# What Does a RelE/ParE-Family Toxin Ask of a Nanobody?

The target is a type II toxin-antitoxin system toxin of the RelE/ParE family, from Hyphomicrobiales; the sequence shown may be one domain of it. Toxins of this kind are normally held in check by a partner antitoxin.

Target sequence: MKHRLTPKADTDIAGILRSTRKMFGPQQVLAYAKIISDGIDMVASDPNRVNCRVQDDVGAGVKSFHLEHVSARKGSASHQLFFVLKPDEDGQEEVVILSVLHDRMTPRRRLARVLRDEEVELPTASDPRR

The binder is a nanobody, a single antibody domain that usually grips its target through three loops, CDR1, CDR2 and CDR3.

Starting nanobody: EVQLQASGGGLVQPGGSLRLSCAASGISVSFKIRSWYRQAPGKQREVVATIISSNIKFYQDSVEGRFTISRDMAKNTVYLQMNSLKPEDTAVYFCNAYPGPGDDPDYWGQGTQVTVSS

This is the structural model for those sequences.
């Protein structure tokens, strides 16, 4: 299945890798970039795999994939991909990577803007405003 | 099949510029980590620049500020713009693509010679 990254997802990845270079050096940057890239490829190949979790409380059809599932090493990653399926210009489904968030971040708040930009319906929680 | 074709090397004076090109077939440029490596005589091959997206680029410290990696999605081509070239930049330059998950080795283009003569 083809995929694309939102501008937010690009910005998130750039920030993660910039921090990785600063904290751990350039070899770790390339290693973690490969983990992120492999996670995106895994989601695009099967967006319904067991480790893709439903996140409908964040937005309609939103799913997540924890990057630790890319490798056999437990604790190898601390970030999750957030994504949806949408039709492309030709009407074919594509995976849209909305964001890449650290485990400690709250996805509902962090994704609100990108969900609006991608025309994903937000949850009808007790008092959402447009 | 994945094929990478590197070109654009040559002989330049110090302070000159070159643009290397790496045309790819069989992979999507938008998803693959693409790199330029170089190997000087008697030295090990080393990574010079890596592009993951238009916003995510990394450089060896010795070339940062002088070299720019970029790609053209329509041509499935990755470039290395090399400015302010120094004799120390003399090497064979190779383009590289990461194949993604699995046990496949990286994809490599044939080298292109860059010579910066003082």
């Amino acid at each position: 299945m083809k995929h694309r990254l939102t501008p937010k997802a690009d910005t998130d990845i750039a920030g993660i890798l910039r921090s990785t270079r600063k904290m751990f050096g350039p070899q770790q940057v390339l290693a973690y970039a490969k983990i992120i890239s492999d996670g995106i490829d895994m989601v695009a190949s099967d967006p319904n795999r067991v480790n893709c979790r439903v996140q409908d409380d964040v937005g309609a059809g939103v799913k997540s994939f924890h990057l630790e599932h890319v490798s056999a090493r437990k604790g190898s990653a601390s970030h999750q991909l957030f994504f949806v399926l949408k039709p492309d210009e030709d009407g074919q489904e594509e995976v849209v990577i909305l964001s890449v968030l650290h485990d400690r971040m709250t996805p509902r708040r962090r994704l609100a803007r990108v969900l609006r930009d991608e025309e994903v319906e937000l949850p009808t929680a007790s008092d959402p405003r447009r | 099949e994945v094929q990478l074709q590197a070109s654009g090397g040559g002989l330049v004076q110090p302070g000159g510029s070159l643009r290397l090109s790496c045309a790819a077939s069989g992979i999507s440029v938008s998803f693959k980590i693409r790199s330029w490596y170089r190997q000087a005589p008697g030295k090990q091959r080393e990574v010079v620049a890596t592009i993951i997206s238009s916003n995510i680029k990394f450089y060896q410290d010795s070339v940062e500020g002088r070299f720019t990696i970029s790609r053209d999605m329509a041509k499935n081509t990755v470039y290395l713009q090399m400015n302010s070239l120094k004799p120390e930049d003399t090497a064979v330059y190779f383009c590289n693509a990461y194949p993604g998950p699995g046990d496949d080795p990286d994809y490599w283009g044939q080298g292109t010679q860059v010579t910066v003569s003082s």

Residues are numbered sequentially along each chain as shown, not by an antibody scheme. Every structure and every verdict on binding here is computed; none has been measured.

How does the starting design sit? In the model it lies against helical parts of the target. From CDR1, the binder's K32 forms a salt bridge with the target's D41, and I33 packs on A33, K34 and S37. From CDR2, I52 packs on A33, S53 hydrogen-bonds to D10, I56 packs on I13 and A14, and F58 packs on L17 and V29. The backbone of Y59 hydrogen-bonds to R21, which also forms a salt bridge with the binder's framework residue D61. From CDR3, Y98 packs on K34 and D38 and hydrogen-bonds to D38, while P101 rests on D38 and D41.

This design is the first incumbent. Each variant below is built on the incumbent of the moment and judged against it.

## 1. F31V/Y59M/Y98F/P101I

Is F31V/Y59M/Y98F/P101I harmful or helpful to the complex with the target?

Result: Harmful, by prediction, so the incumbent stays. In the incumbent, F31 in CDR1 has no steady contact, Y59 offers a backbone hydrogen bond to the target's R21, Y98 packs on K34 and D38 while hydrogen-bonding to D38, and P101 packs on D38 and D41. The variant's model is too uncertain to show what replaces these. One likely cost is at Y98: phenylalanine keeps the ring but has no hydroxyl with which to hydrogen-bond to D38. With four mutations together, that remains a suspicion.

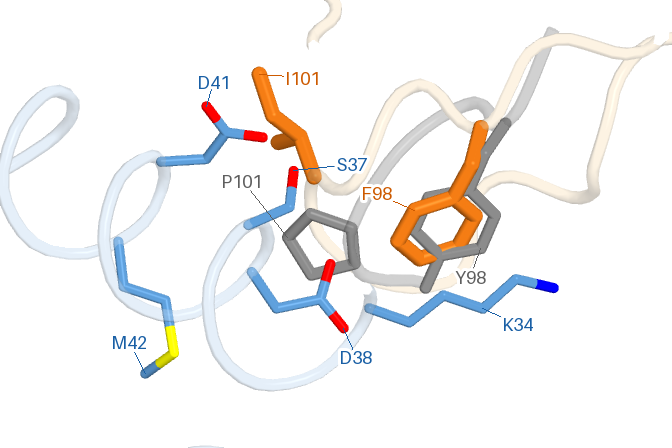
Close-up of Y98F and P101I, with the old side chains in gray, the new ones in orange and the target's K34, S37, D38, D41 and M42 in blue. Each close-up shows one of several predicted models, with close polar atoms joined by dashes; the description keeps to bonds found in a majority of the models.

## 2. F31L/S53D/Y59F/Y98F

Does binding survive F31L/S53D/Y59F/Y98F intact?

Result: No, it is predicted to weaken greatly, and the incumbent stays. The binder's S53, in CDR2, starts with a hydrogen bond to the target's D10. Aspartate there would bring a second negative charge towards an acidic residue, a probable source of repulsion. Y98F again removes the hydroxyl from a residue that hydrogen-bonds to D38, while Y59 contributes through its backbone and F31 has no steady contact to lose. The new contacts cannot be read with confidence, and the blame cannot be divided.

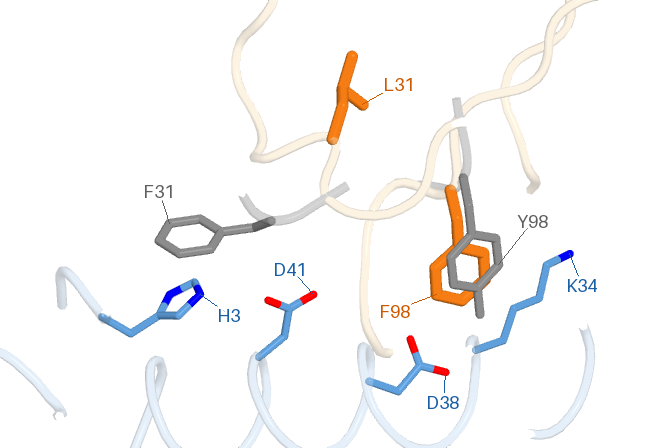
Close-up of Y98F and F31L, with the target's H3, K34, D38 and D41.

## 3. I52T/S53K

How is the thermodynamic favourability of binding affected by I52T/S53K?

Result: It goes down, according to the model, and the incumbent stays. Both mutations are in CDR2. I52 packs on the target's A33, but T52 finds no steady contact; S53 hydrogen-bonds to D10, but K53 settles on nothing either. The framework residue V47 gains packing on P26, which evidently does not compensate. Threonine is smaller and more polar than isoleucine, so lost greasy contact is a reasonable inference. Whether lysine at 53 is itself a problem is left open.

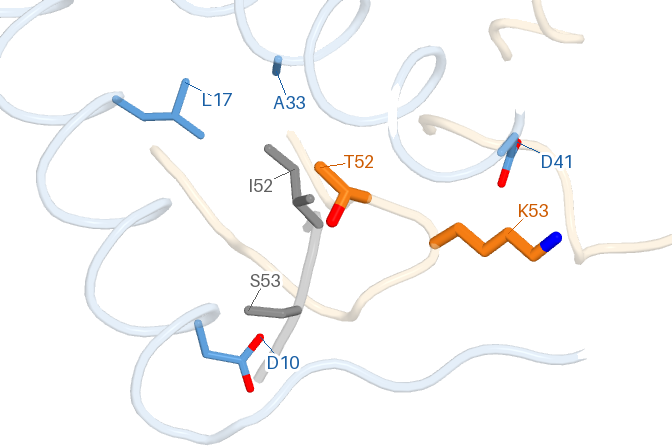
Close-up of I52T and S53K, with the target's D10, L17, A33 and D41.

## 4. S53K/F58Y

Does the S53K/F58Y variant hold on to the target more tightly?

Result: Seemingly yes, in the prediction, and this variant becomes the incumbent. K53 now forms a salt bridge with the target's D41, hydrogen-bonds to H3 and packs on I40, replacing the serine's hydrogen bond to D10. At the other end of CDR2, Y58 keeps F58's packing on L17 and V29 and adds R21. The backbone hydrogen bond from Y59 to R21 disappears. A positive lysine meeting an acidic residue probably helps, though the tyrosine may deserve part of the credit. Lysine at 53 can evidently work in the right company.

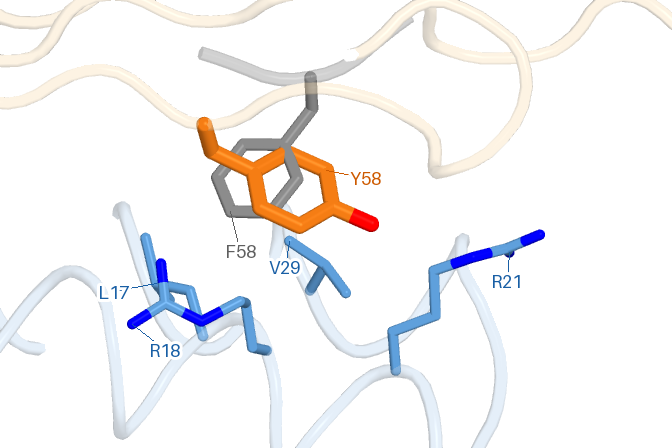
Close-up of F58Y, with the target's L17, R18, R21 and V29.

## 5. N55D/Y58P

Characterise the effect of N55D/Y58P on binding to the target.

Result: Unfavourable: predicted binding suffers badly, and the incumbent stays. Y58 packs on the target's L17, R21 and V29; P58 keeps only V29. N55, also in CDR2, has just a marginal contact with D10, and D55 has no steady one. Nearby, K53 loses its salt bridge with D41 and I56 its packing on D10. I56 does gain L17, and the backbone of Y59 regains its hydrogen bond to R21. Proline lacks tyrosine's broad aromatic ring, which may explain much of the loss, but N55D changes at the same time.

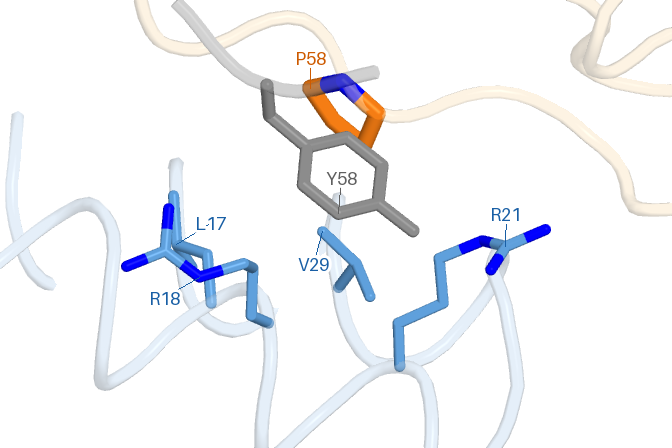
Close-up of Y58P, with the target's L17, R18, R21 and V29.

## 6. K32R/S54L

Does the K32R/S54L variant show enhanced affinity over the running best?

Result: Yes, enhanced, as far as the model can tell, and it becomes the incumbent. In CDR1, R32 keeps the salt bridge that K32 made with the target's D41, though not the packing on that residue. In CDR2, neither S54 nor L54 has a steady contact, while neighbouring K53 gains packing on L5. Arginine preserves the positive charge, so it is no surprise that the salt bridge survives. The contacts do not really explain the improvement, nor show which mutation brings it.

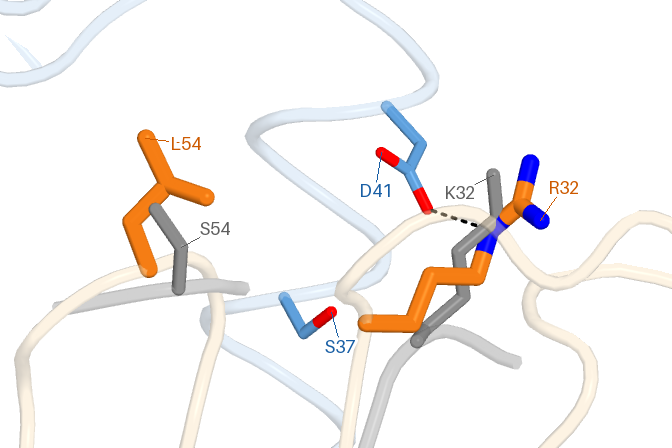
Close-up of K32R and S54L, with the target's S37 and D41.

## 7. I33E/Y98K

Is I33E/Y98K harmful or helpful to the complex with the target?

Result: Harmful, and severely so in the prediction; the incumbent stays. I33 in CDR1 packs on the target's A33, K34 and S37, while Y98 in CDR3 packs on K34 and D38 and hydrogen-bonds to D38. The model gives no trustworthy view of what E33 and K98 do instead. The likeliest reason is that a charged side chain is a poor replacement for isoleucine's greasy packing. Lysine at 98 also gives up the aromatic ring, and the two effects cannot be separated.

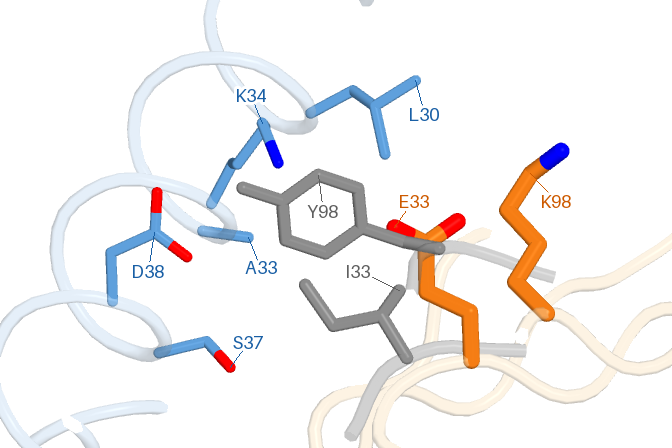
Close-up of I33E and Y98K, with the target's L30, A33, K34, S37 and D38.

## 8. I56T/G100S/P101N

Does binding survive I56T/G100S/P101N intact?

Result: No, it is expected to weaken, and the incumbent stays. In CDR2, T56 gains a hydrogen bond to the target's D10 and still packs on D10 and I13, but loses A14. In CDR3, P101 gives up its packing on D38 and D41, and G100 its marginal touch on the same pair. K53 loses packing on L5, S37 and I40. There are gains too: R32 forms a salt bridge with D38, I33 packs on L30 and V47 on V29. The lost packing may outweigh them, but no single mutation can be held responsible.

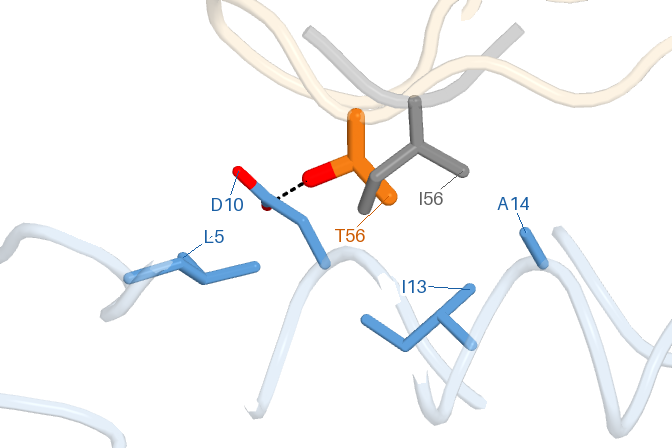
Close-up of I56T, with the target's L5, D10, I13 and A14.

## 9. I56V/Y58Q/Y59D/Y98S

How is the thermodynamic favourability of binding affected by I56V/Y58Q/Y59D/Y98S?

Result: It goes down a long way in the computed ranking, and the incumbent stays. I56 packs on the target's D10, I13 and A14; Y58 packs on L17, R21 and V29 and hydrogen-bonds to R21; Y98 packs on K34 and D38 and hydrogen-bonds to D38. Y59 has no steady contact at this stage. The variant's own contacts are too uncertain to describe. Losing two aromatic rings from the interface at once is a plausible cause, with I56V and Y59D as unresolved contributors.

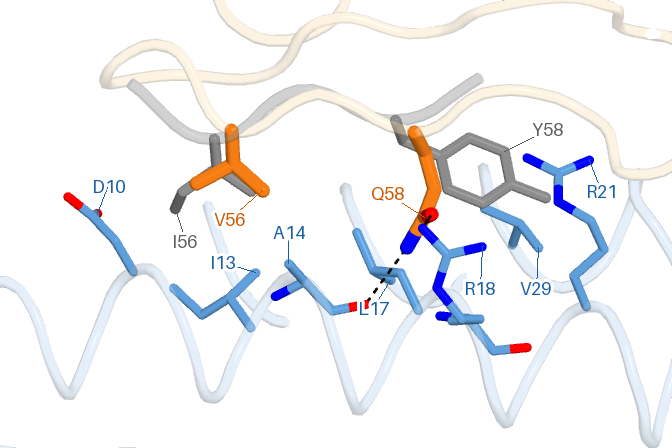
Close-up of Y58Q and I56V, with the target's D10, I13, A14, L17, R18, R21 and V29.

## 10. Y58M/Y59R/D106Y

Does the Y58M/Y59R/D106Y variant hold on to the target more tightly?

Result: Seemingly not; its predicted grip loosens greatly, and the incumbent stays. M58 packs on the target's L17 and R18, but the tyrosine's contacts with R21 and V29 are gone. R59 makes only marginal contact with R18. In CDR3, D106 gives up a salt bridge with K34, and Y106 instead packs on L30 and hydrogen-bonds to its backbone. The whole pose shifts: Y37 and V47 find new contacts around P26 and R21, while K53 loses H3, L5 and S37. Losing the opposite-charge pairing with K34 probably hurts, but so may the change at 58.

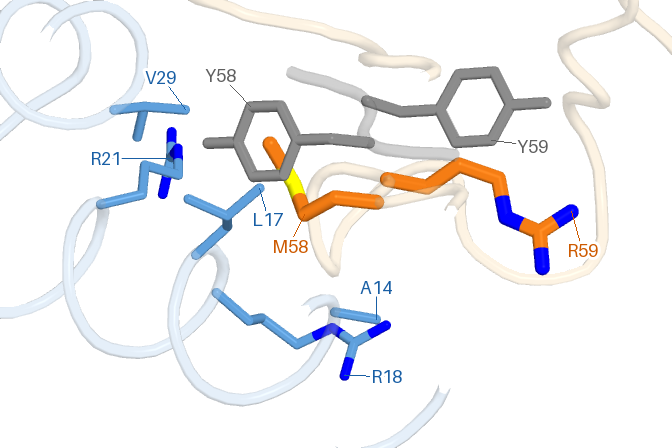
Close-up of Y58M and Y59R, with the target's A14, L17, R18, R21 and V29.

## 11. Y58L/D106N

Characterise the effect of Y58L/D106N on binding to the target.

Result: Unfavourable: binding suffers heavily in the prediction, and the incumbent stays. L58 still packs on the target's L17 but loses R21, including a hydrogen bond, and V29. N106 keeps only a slight touch on K34 where D106 forms a salt bridge, and K53 loses its packing on L5. Asparagine is close to aspartate in size but carries no charge, so the lost salt bridge is a likely contributor. Leucine's missing aromatic ring is another, and this pair cannot rank them.

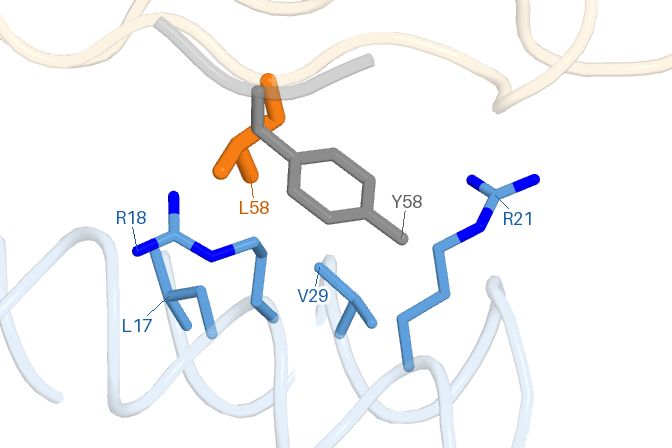
Close-up of Y58L, with the target's L17, R18, R21 and V29.

## 12. I52L/I56T/D104A

Does the I52L/I56T/D104A variant show enhanced affinity over the running best?

Result: Yes, enhanced, by the model's estimate, and it becomes the incumbent. T56 gains a hydrogen bond to the target's D10 while still packing on I13 and A14, a combination that suits threonine's small, partly polar side chain. L52 only grazes I13, L17 and A33, and position 104 in CDR3 has no steady contact before or after. Elsewhere, L54 now packs on H3 and R4, and I33 on L30, while K53 loses its contacts with H3, L5 and S37. The credit belongs to the set, not to I56T alone.

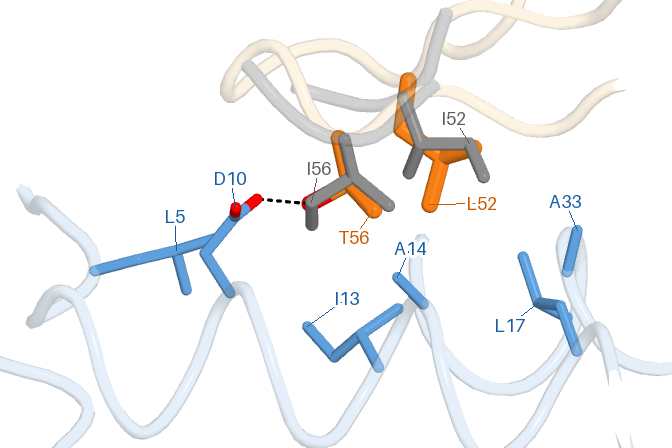
Close-up of I56T and I52L, with the target's L5, D10, I13, A14, L17 and A33.

## 13. S30P/F31P/N55G/P101D

Is S30P/F31P/N55G/P101D harmful or helpful to the complex with the target?

Result: Helpful, in the prediction, and it becomes the incumbent. The mutated positions themselves say little: 30 and 31 in CDR1 have no steady contact before or after, and 55 only brushes the target's D10 either way. D101 even loses P101's packing on D38. The visible gain is at R32, which now packs on S37 and D38 and forms a salt bridge with D38. A positive arginine among acidic residues is a sensible source of benefit, but how these four mutations bring it about is unclear.

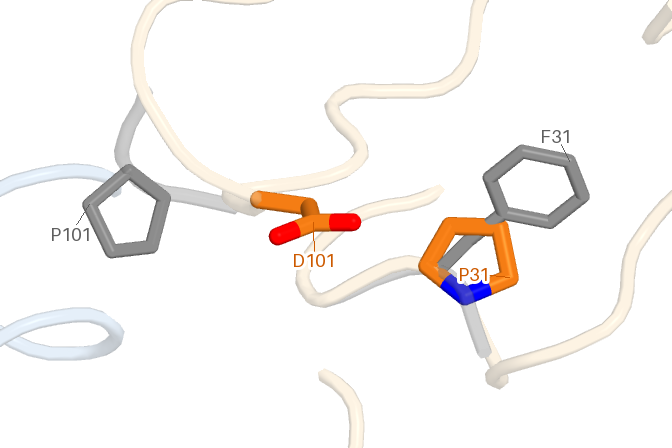
Close-up of P101D and F31P, with the old binder laid onto the new pose and no target residue close enough to be drawn.

## 14. L54M/Y58Q

Does binding survive L54M/Y58Q intact?

Result: No, it is predicted to weaken severely, and the incumbent stays. L54 packs on the target's H3, R4 and L5, and Y58 on L17 and V29. The model of the variant is too unsure to show where M54 and Q58 end up. Glutamine is polar and lacks an aromatic ring, so it is probably a poor match for L17 and V29. Methionine, by contrast, is still greasy, but its own effect is hidden by the accompanying change.

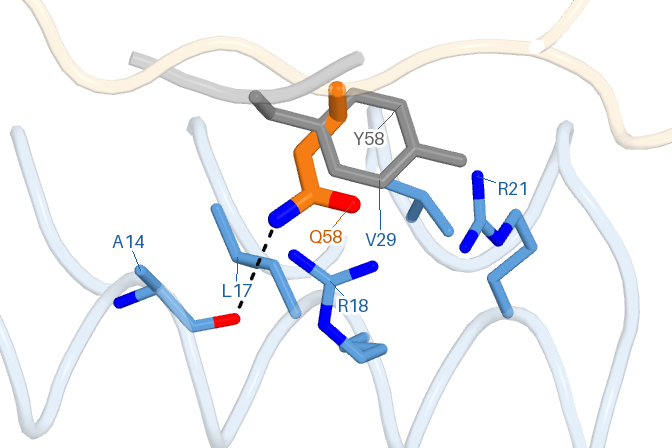
Close-up of Y58Q, with the target's A14, L17, R18, R21 and V29.

## 15. I33Y/L54P

How is the thermodynamic favourability of binding affected by I33Y/L54P?

Result: It goes down sharply in the model's judgement, and the incumbent stays. Y33 keeps the packing on the target's L30, A33 and K34 but loses S37. P54 holds on to L5 alone, without H3 and R4, and D61 loses its salt bridge with R21. Tyrosine is bulkier than isoleucine, and may fit less well in the same space. Both positions lose contact, so neither can be singled out.

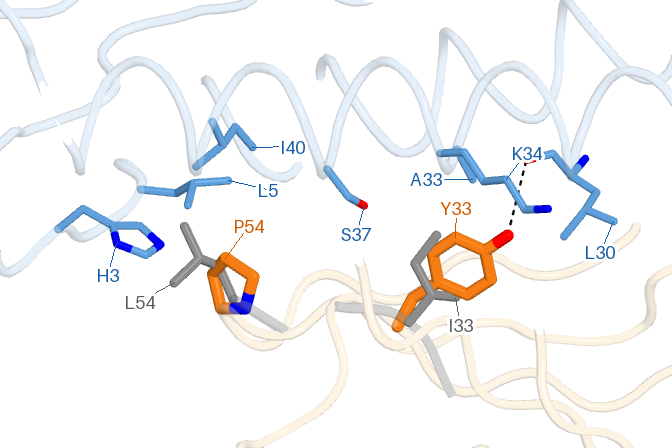
Close-up of I33Y and L54P, with the target's H3, L5, L30, A33, K34, S37 and I40.

## The design that comes out ahead

The best design overall is the variant S30P/F31P/N55G/P101D, with the mutations it inherits. It is predicted to bind far better than the starting design, and its modelled interface is confident.

Final nanobody: EVQLQASGGGLVQPGGSLRLSCAASGISVPPRIRSWYRQAPGKQREVVATILKLGTKYYQDSVEGRFTISRDMAKNTVYLQMNSLKPEDTAVYFCNAYPGDGDAPDYWGQGTQVTVSS

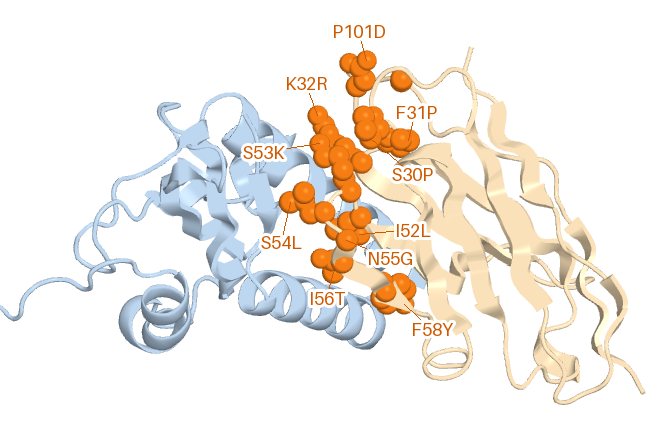
The whole final complex, with the target in pale blue, the binder in pale orange and the side chains that differ from the start as orange spheres.

## What does this target want from a binder?

The predictions favour matching charge to charge. The target's D38 and D41 suit positive side chains, supplied in the final model by R32 and K53, while its K34 suits a negative one, supplied by D106. Both replacements of D106 accompany large losses, though always alongside a change at 58. Framework residues D61 and E64 add salt bridges with R21 and R18.

Between the charges, the target wants well-fitted packing. At 58 an aromatic residue looks best: tyrosine appears in the improved designs, while proline, glutamine, methionine and leucine all appear in much weaker ones. Isoleucine at 33 packs on L30, A33, K34 and S37, and neither glutamate nor tyrosine fares well in its place. Leucine at 54 reaches H3, R4 and L5. Tyrosine at 98 combines packing with a hydrogen bond to D38, and every variant that replaces it ranks lower. All these comparisons involve mutations made together, so they are strong hints, not proofs.

Some positions depend on company. Threonine at 56 can hydrogen-bond to D10, yet it appears in both a weaker and a stronger variant, as does lysine at 53. Position 101 tolerates aspartate in one favourable set, although isoleucine and asparagine appear in poorer ones.

What is best avoided? The predictions advise against giving up the aromatic ring at 58, the tyrosine at 98 or the negative charge at 106, and against placing a negative charge at 53, near D10, or at 33, where greasy packing is needed.